Client: I have a nanobody design against a DDE-type integrase/transposase/recombinase from Fructobacillus fructosus.

The target sequence is: MTKKYRKPVTEVLYAQGPNLIKQLDDQSGVWSADVTYIRVPSGQYMYFGTVYDPENRKVLAHKLSPIRDGRFVSDILVEALKRHQKPAYLHTDMGSEYTSSVFENLLATNHIRHSYS

The starting nanobody is: QVQLVESGGGLVQAGGSLRLSCAASGFTNEIMGSYWYRQAPGKEREWVAAIYSSSDYTEYADSVKGRFTISRDNAKNTVYLQMNSLKPEDTAVYYCYVFSLDDYWGQGTQVTVSA

The predicted pose of the binder on its target:
Amino acid sequence: MTKKYRKPVTEVLYAQGPNLIKQLDDQSGVWSADVTYIRVPSGQYMYFGTVYDPENRKVLAHKLSPIRDGRFVSDILVEALKRHQKPAYLHTDMGSEYTSSVFENLLATNHIRHSYS
Amino acid sequence: QVQLVESGGGLVQAGGSLRLSCAASGFTNEIMGSYWYRQAPGKEREWVAAIYSSSDYTEYADSVKGRFTISRDNAKNTVYLQMNSLKPEDTAVYYCYVFSLDDYWGQGTQVTVSA
Repeated sequence: MTKKYRKPVTEVLYAQGPNLIKQLDDQSGVWSADVTYIRVPSGQYMYFGTVYDPENRKVLAHKLSPIRDGRFVSDILVEALKRHQKPAYLHTDMGSEYTSSVFENLLATNHIRHSYS
Repeated sequence: QVQLVESGGGLVQAGGSLRLSCAASGFTNEIMGSYWYRQAPGKEREWVAAIYSSSDYTEYADSVKGRFTISRDNAKNTVYLQMNSLKPEDTAVYYCYVFSLDDYWGQGTQVTVSA
């Protein structure tokens, strides 16, 4: 009998969405980005990064990576921007991946303001 | 409807090679990772290899490292397992598993390696 695989953290994202975003008066034009650490089906632990649109309750892009750096989170944002109209604001924590020069330059180039929690 | 169709299994002599394929269709959610598992008679299903949301990241179980290669053709939505230098202990049913927002398993394909 195989060990039952737990659903990934994505179920948690559906159930718990960022409460900070719910407090905004106008959620139009705001995305949020986050990184969590999950156990993947191989049994290894990986970073699960997301870009989320709270107004539409939609995960716009996501990736798994063993590395949590500025390139990782920038690649996720690039994927979201390929398919969706850019936001006015991107909300993140103060993690080094989100304050990295590569990520900040990506926001500046796309005229997206960085909102920190 | 989501479908995973595995192929490429068979009987091969030790030292030989096989290439398994897993063709995926019907997905409405982005695939986070694709995995091969195997189950030998009387044993628990075990993880073999993984490839993640891009072909930049792959993982292998220690027992197959250097002999097996997982790859993906995004245009065909197909994941491959190239198995080289096969050993009798590689005999198993091989399962494709797709990790997305919903989890999906294939039906399995038999690989038999004779001494």

How does it sit on the target?

Consultant: The structures here are modelled, and every effect on binding is a prediction from scoring them, with nothing measured. Numbering runs sequentially along each chain, without an antibody scheme.

The binder's CDR1 places Met32 against the target's Phe48, His62 and Leu64, all on strands. In CDR2, Tyr52 lies on target Val40, Met46 and Leu64, Tyr57 meets target Pro66, and Glu59 hydrogen-bonds to target Ser42. Binder Tyr35, Tyr37, Trp47 and Tyr97 gather around the target loop carrying Pro41 and Ser42. From CDR3, Phe99 covers target Val40, Pro41 and Leu64, while the backbone of Leu101 hydrogen-bonds to target Lys7.

Client: What does M32D/F99M do?

Consultant: It scores above the starting design and becomes the parent sequence. Asp32 gives up methionine's contact with target Phe48 but hydrogen-bonds to His62 and the Leu64 backbone. Met99 stays on target Leu64, trading Val40 and Pro41 for Arg6. The pose shifts, and binder Tyr37 loses its hydrogen bond to the target backbone. Polar pairing along the strand may help, though neither change can be credited alone.

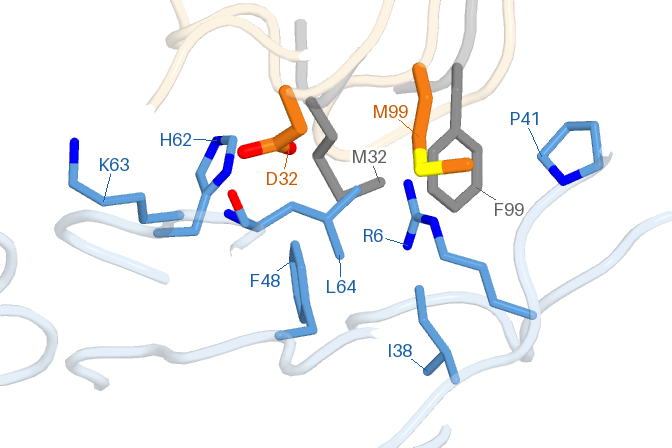
M32D/F99M near target Arg6, His62 and Leu64, with old side chains gray, new ones orange and target residues blue. These views use one predicted model apiece and draw its polar contacts as dashes; some don't hold up in repeat predictions, and the text doesn't count them.

Client: And S54N/S55M, in CDR2?

Consultant: That variant scores about level with the parent sequence, which stays as it is. Ser54 touches target Lys63 and hydrogen-bonds to the Leu64 backbone, whereas Asn54 bonds to target Ser65, perhaps an even exchange. Binder position 55 only grazes the target with either side chain.

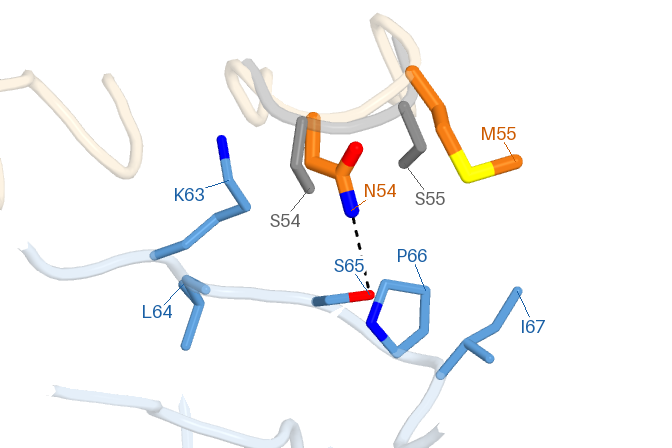
S54N/S55M beside the target stretch from Lys63 to Ile67.

Client: What about lengthening the CDR1 acid with D32E?

Consultant: It scores below the parent sequence. Glu32 keeps aspartate's hydrogen bonds and adds packing against target Phe48, His62 and Lys63, so the contacts don't explain the drop. A longer, more flexible side chain may cost more to hold in place.

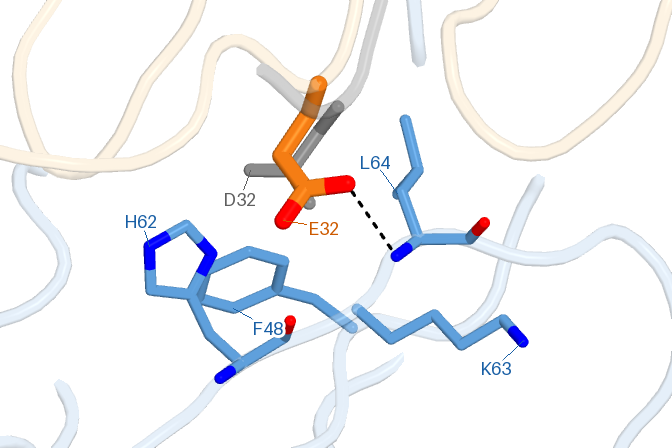
D32E among target Phe48, His62, Lys63 and Leu64.

Client: How does Y35G fare, at the end of CDR1?

Consultant: It scores above the parent sequence and is carried forward. Tyr35 rests on target Pro41, while glycine makes no lasting contact. However, binder Met99 now reaches target Val40 and Pro41, and binder Asp32 gains target Lys63 while losing its bond to the Leu64 backbone. Removing the ring plausibly leaves room for the methionine to settle on this hydrophobic patch.

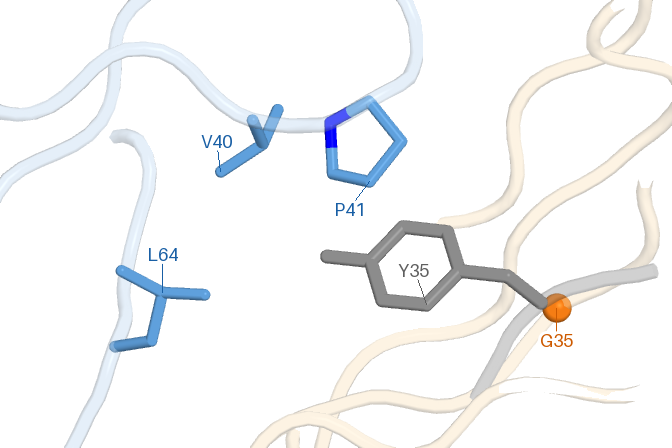
Y35G with target Val40, Pro41 and Leu64.

Client: Suppose CDR1 takes two aromatics, N29F/D32Y?

Consultant: The variant scores far below the parent sequence. In the parent, Asn29 leans on target His62 and Asp32 hydrogen-bonds to it. The variant cannot be placed reliably, so its contacts are unknown, and crowding around the histidine is only a guess.

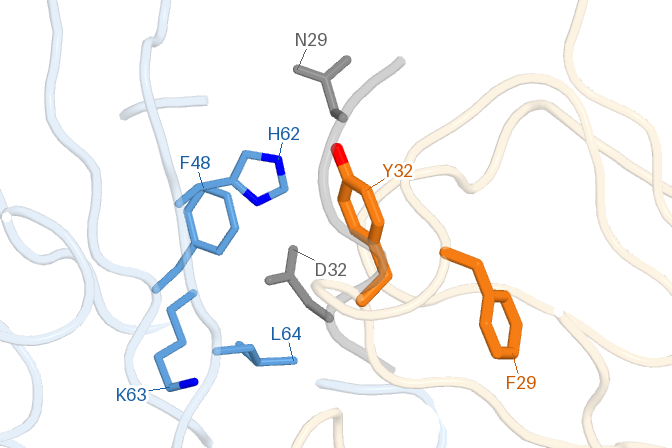
N29F/D32Y laid onto the earlier pose, near target Phe48, His62 and Leu64.

Client: And N29W/D32S at the same positions?

Consultant: This pair scores below the parent sequence. Both new residues hydrogen-bond to target His62 and pack against it. Nearby, though, binder Glu30 loses its hold on that histidine and its salt bridge to target Arg83, pairing with Lys63 instead. That rearrangement may outweigh the local gains.

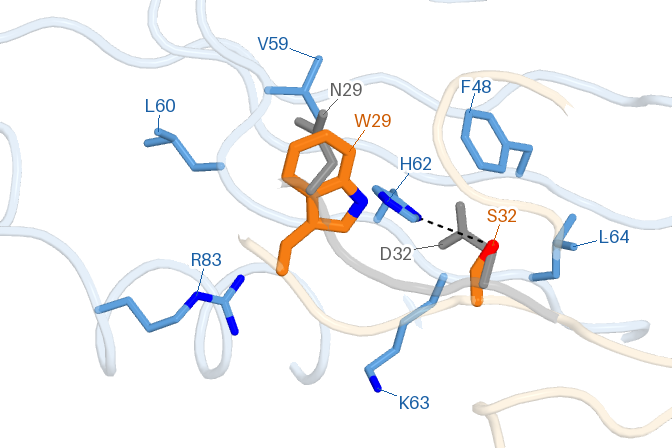
N29W/D32S near target His62, Lys63 and Arg83, with the old binder laid onto the new pose.

Client: What happens with T28W/E59W?

Consultant: It scores far below the parent sequence, with no dependable pose. Thr28 in CDR1 only brushes target Arg83, while Glu59 in CDR2 hydrogen-bonds to target Ser42 and touches Gln44. Losing that bond could matter, but so could the bulk of either tryptophan.

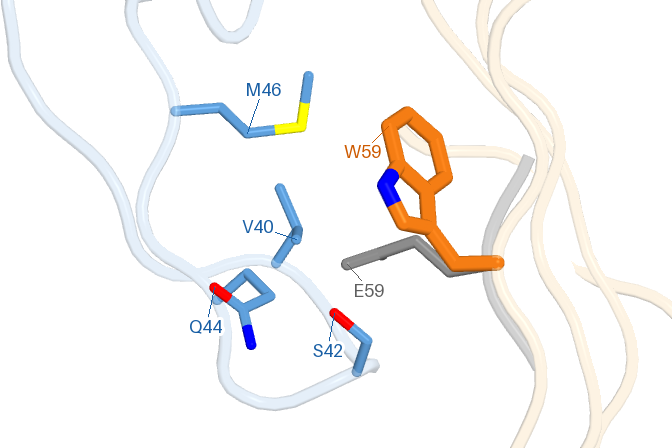
E59W overlaid on the earlier pose, by target Ser42, Gln44 and Met46.

Client: How about smaller side chains, with D32S/Y52S?

Consultant: That also scores far below the parent sequence, and its placement is uncertain. It removes both the Asp32 carboxylate that bonds to target His62 and the CDR2 ring covering target Met46 and Leu64. Since Ser32 still allows a defined pose alongside Trp29, I suspect the loss of Tyr52, although that change is never seen alone.

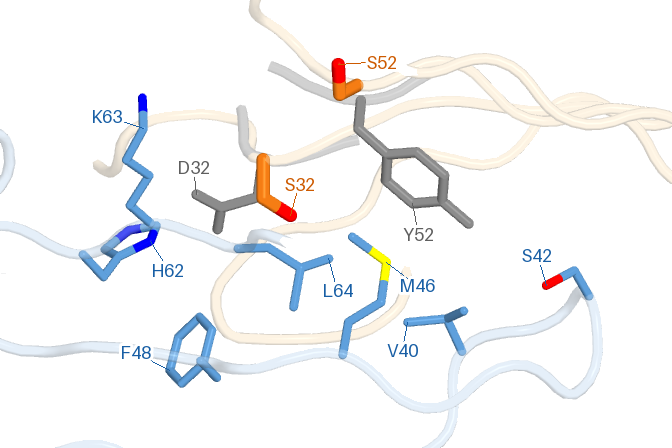
D32S/Y52S superimposed on the earlier pose, with target Met46, His62 and Leu64.

Client: What does Y57N/D102Y give?

Consultant: It scores above the parent sequence and takes its place. In CDR2, Tyr57 lies against target Met46 and Pro66, whereas Asn57 just skims the proline. In CDR3, Asp102 has no consistent partner, but Tyr102 packs against target Tyr5. Binder Glu30 also picks up target Ala61. The new aromatic contact is a likely contributor, though the two changes aren't separated.

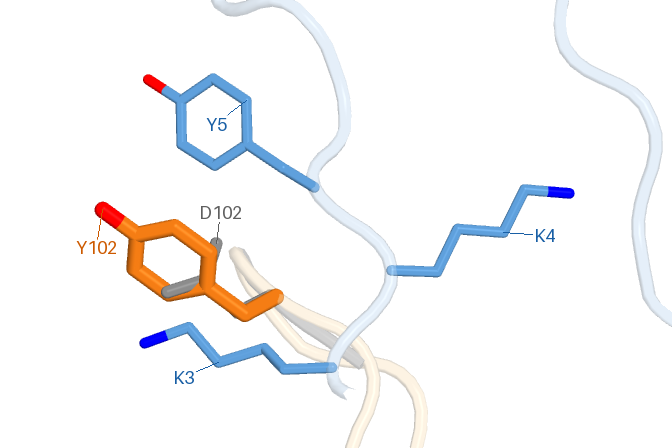
D102Y beside target Lys3, Lys4 and Tyr5, with the old binder laid onto the new pose.

Client: From there, what about S54N/D103N?

Consultant: It scores far below the parent sequence and yields no trustworthy pose. Ser54 now hardly reaches target Leu64, but Asp103 in CDR3 forms a salt bridge with target Arg6, which neutral asparagine cannot reproduce. S54N appears earlier in a variant that scores level, so the lost charge is the likelier cause.

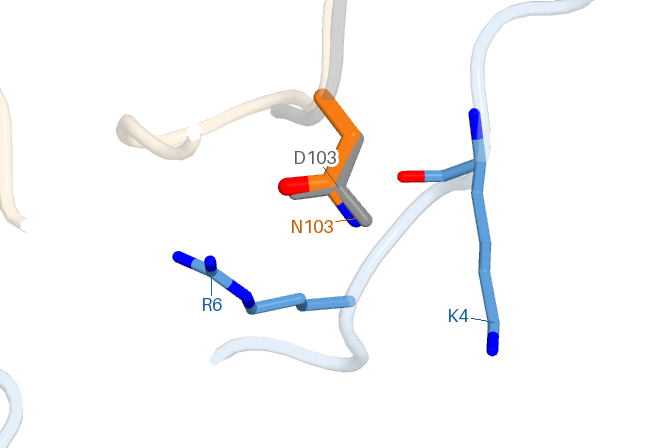
D103N placed on the earlier pose, near target Lys4 and Arg6.

Client: And S100Q alone, in CDR3?

Consultant: This single change scores far below the parent sequence. Ser100 lightly touches target Arg6, Phe48 and His62, and Gln100 still grazes the latter two. Meanwhile binder Glu30 loses target Ala61 and His62, hydrogen bond included. The longer side chain seems to disturb how CDR1 sits while gaining nothing itself.

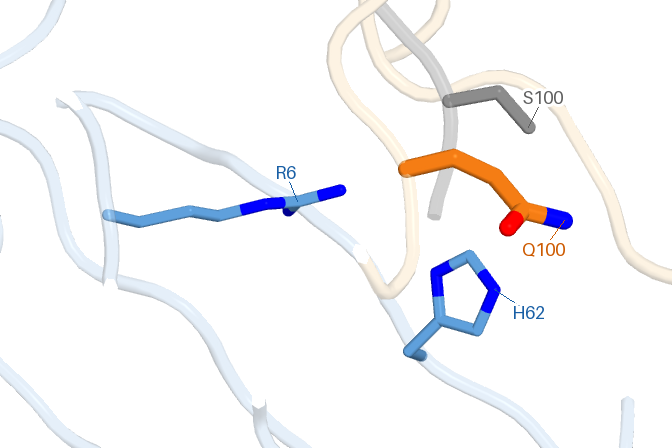
S100Q with target Arg6 and His62.

Client: Where does Y102R land?

Consultant: It scores far below the parent sequence, and no pose is convincing. The change removes the ring that lies against target Tyr5. It also brings a positive charge toward a target segment rich in lysine and arginine, so repulsion may compound the lost packing.

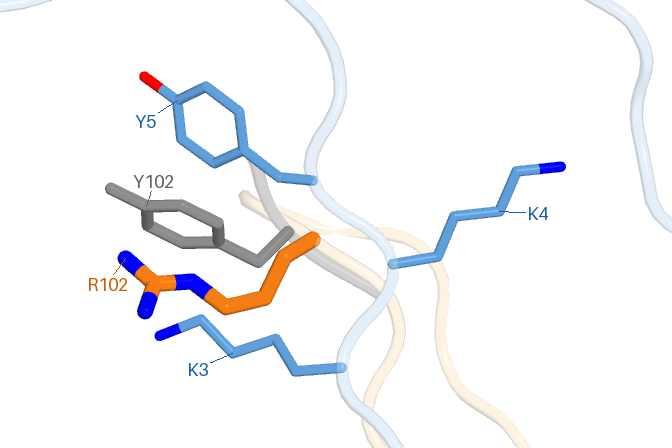
Y102R laid onto the earlier pose, beside target Lys3, Lys4 and Tyr5.

Client: What about Y97L/L101I, both in CDR3?

Consultant: The variant scores below the parent sequence. Tyr97 rests against target Pro41, which Leu97 scarcely reaches, while Ile101 keeps leucine's contacts with target Val59 and His62. Binder Met99 also slips off target Val40 and Leu64. Thinner hydrophobic packing may cost more than new hydrogen bonds from CDR1 return.

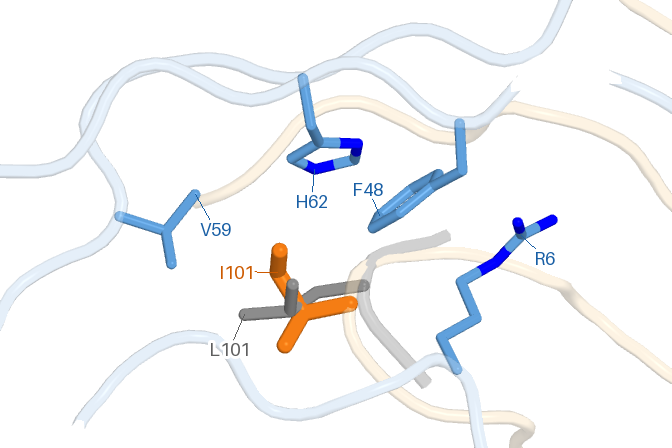
L101I among target Arg6, Phe48, Val59 and His62.

Client: How does E30Y/M99Y compare?

Consultant: It scores far below the parent sequence. Tyr99 retains methionine's contacts and adds target Ile38. Tyr30, however, touches only target Lys63, giving up glutamate's contact with Ala61, hydrogen bond to His62 and salt bridge to Arg83. The contacts point toward the loss of Glu30, without clearing Tyr99.

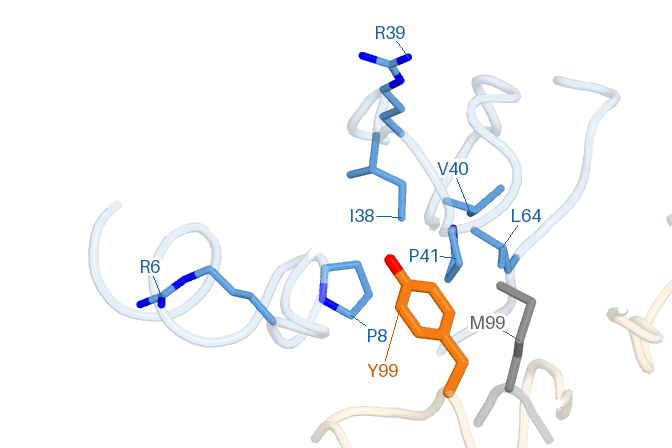
M99Y against target Ile38, Val40, Pro41 and Leu64.

Client: And the neighboring changes M99W/S100Q?

Consultant: Together they score far below the parent sequence, leaving no reliable pose to inspect. Tryptophan may be too bulky for methionine's place on target Val40, Pro41 and Leu64. But S100Q causes a large drop by itself, so this says little about Trp99.

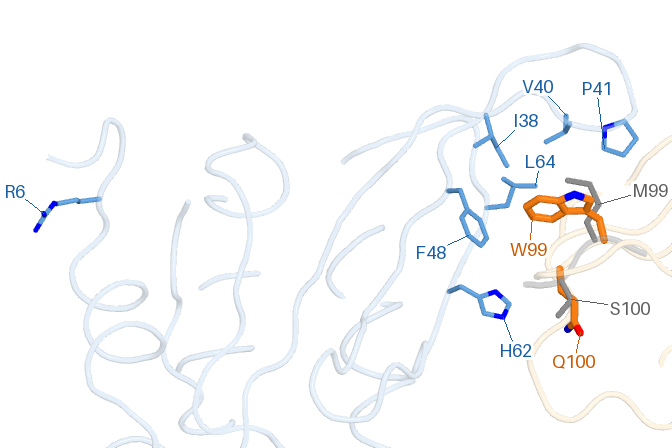
M99W/S100Q near target Val40, Pro41, His62 and Leu64.

Client: What does N29L/Y102F do?

Consultant: It scores far below the parent sequence. Phe102 meets target Tyr5 as tyrosine does, and Leu29 keeps asparagine's contact with target His62 while adding Val59. Yet binder Glu30 again loses target Ala61 and His62. The adjacent leucine may displace it, though the missing tyrosine hydroxyl could also contribute.

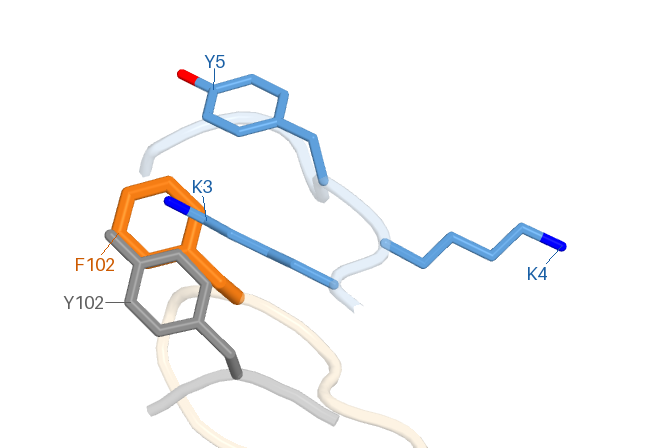
Y102F beside target Lys3, Lys4 and Tyr5.

Client: And S54N/E59R, in CDR2?

Consultant: This variant scores far below the parent sequence and has no well-defined placement. Ser54 makes only glancing contact, whereas Glu59 hydrogen-bonds to target Ser42. Arginine reverses the charge, and its side chain cannot accept that bond. Both variants replacing Glu59 fall steeply, which suggests it matters, though each carries a second change.

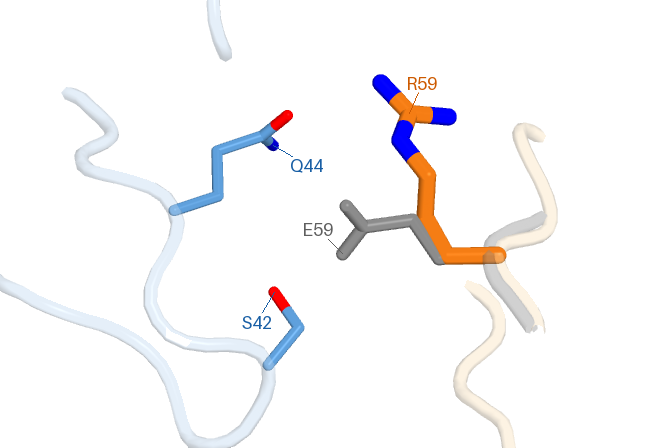
E59R overlaid on the earlier pose, near target Ser42 and Gln44.

Client: Which design comes out best overall?

Consultant: The one carrying M32D/Y35G/Y57N/F99M/D102Y, which scores far above the starting design and has a confidently predicted interface.

Its sequence is: QVQLVESGGGLVQAGGSLRLSCAASGFTNEIDGSGWYRQAPGKEREWVAAIYSSSDNTEYADSVKGRFTISRDNAKNTVYLQMNSLKPEDTAVYYCYVMSLYDYWGQGTQVTVSA

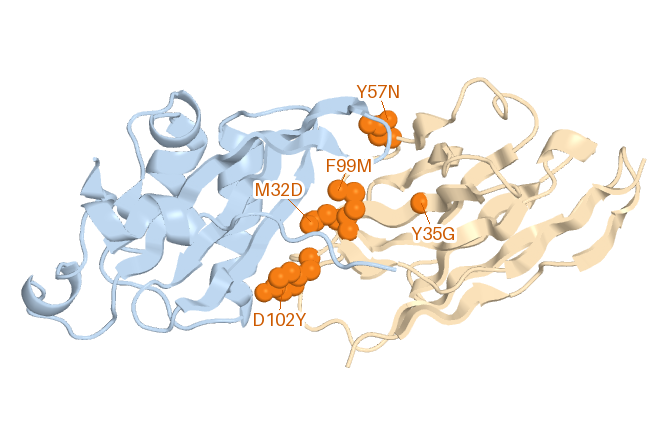
The whole final complex, with the target pale blue, the binder pale orange and side chains that differ from the start as orange spheres.

Client: So what does this target want from a binder?

Consultant: The predictions favor hydrophobic packing flanked by well-placed acids. Binder Met99 covers target Val40, Pro41 and Leu64, apparently helped by the space at binder Gly35. The binder's aromatic Tyr37, Trp47 and Tyr97 surround that proline, its Tyr52 covers target Met46 and Leu64, and its Leu101 meets target Val59 and His62.

Among the binder's acids, Glu30 and Asp32 hydrogen-bond to target His62, with aspartate preferred over glutamate at position 32. Glu30 also pairs with target Arg83, despite the like charge of target Glu79 nearby. Binder Glu59 bonds to target Ser42, and binder Asp103 pairs with target Arg6, next to where binder Tyr102 rests on target Tyr5.

The predictions disfavor arginine at binder position 102 and glutamine in place of the small Ser100. With less certainty, because the changes come in pairs, they also disfavor bulky hydrophobic residues at binder position 29, smaller residues at 52 or 97, and losing the acids at 30, 59 or 103. Watch the neighbors of any change, too: every variant that pulls binder Glu30 off target His62 scores below its parent, even when the new side chain gains contacts of its own.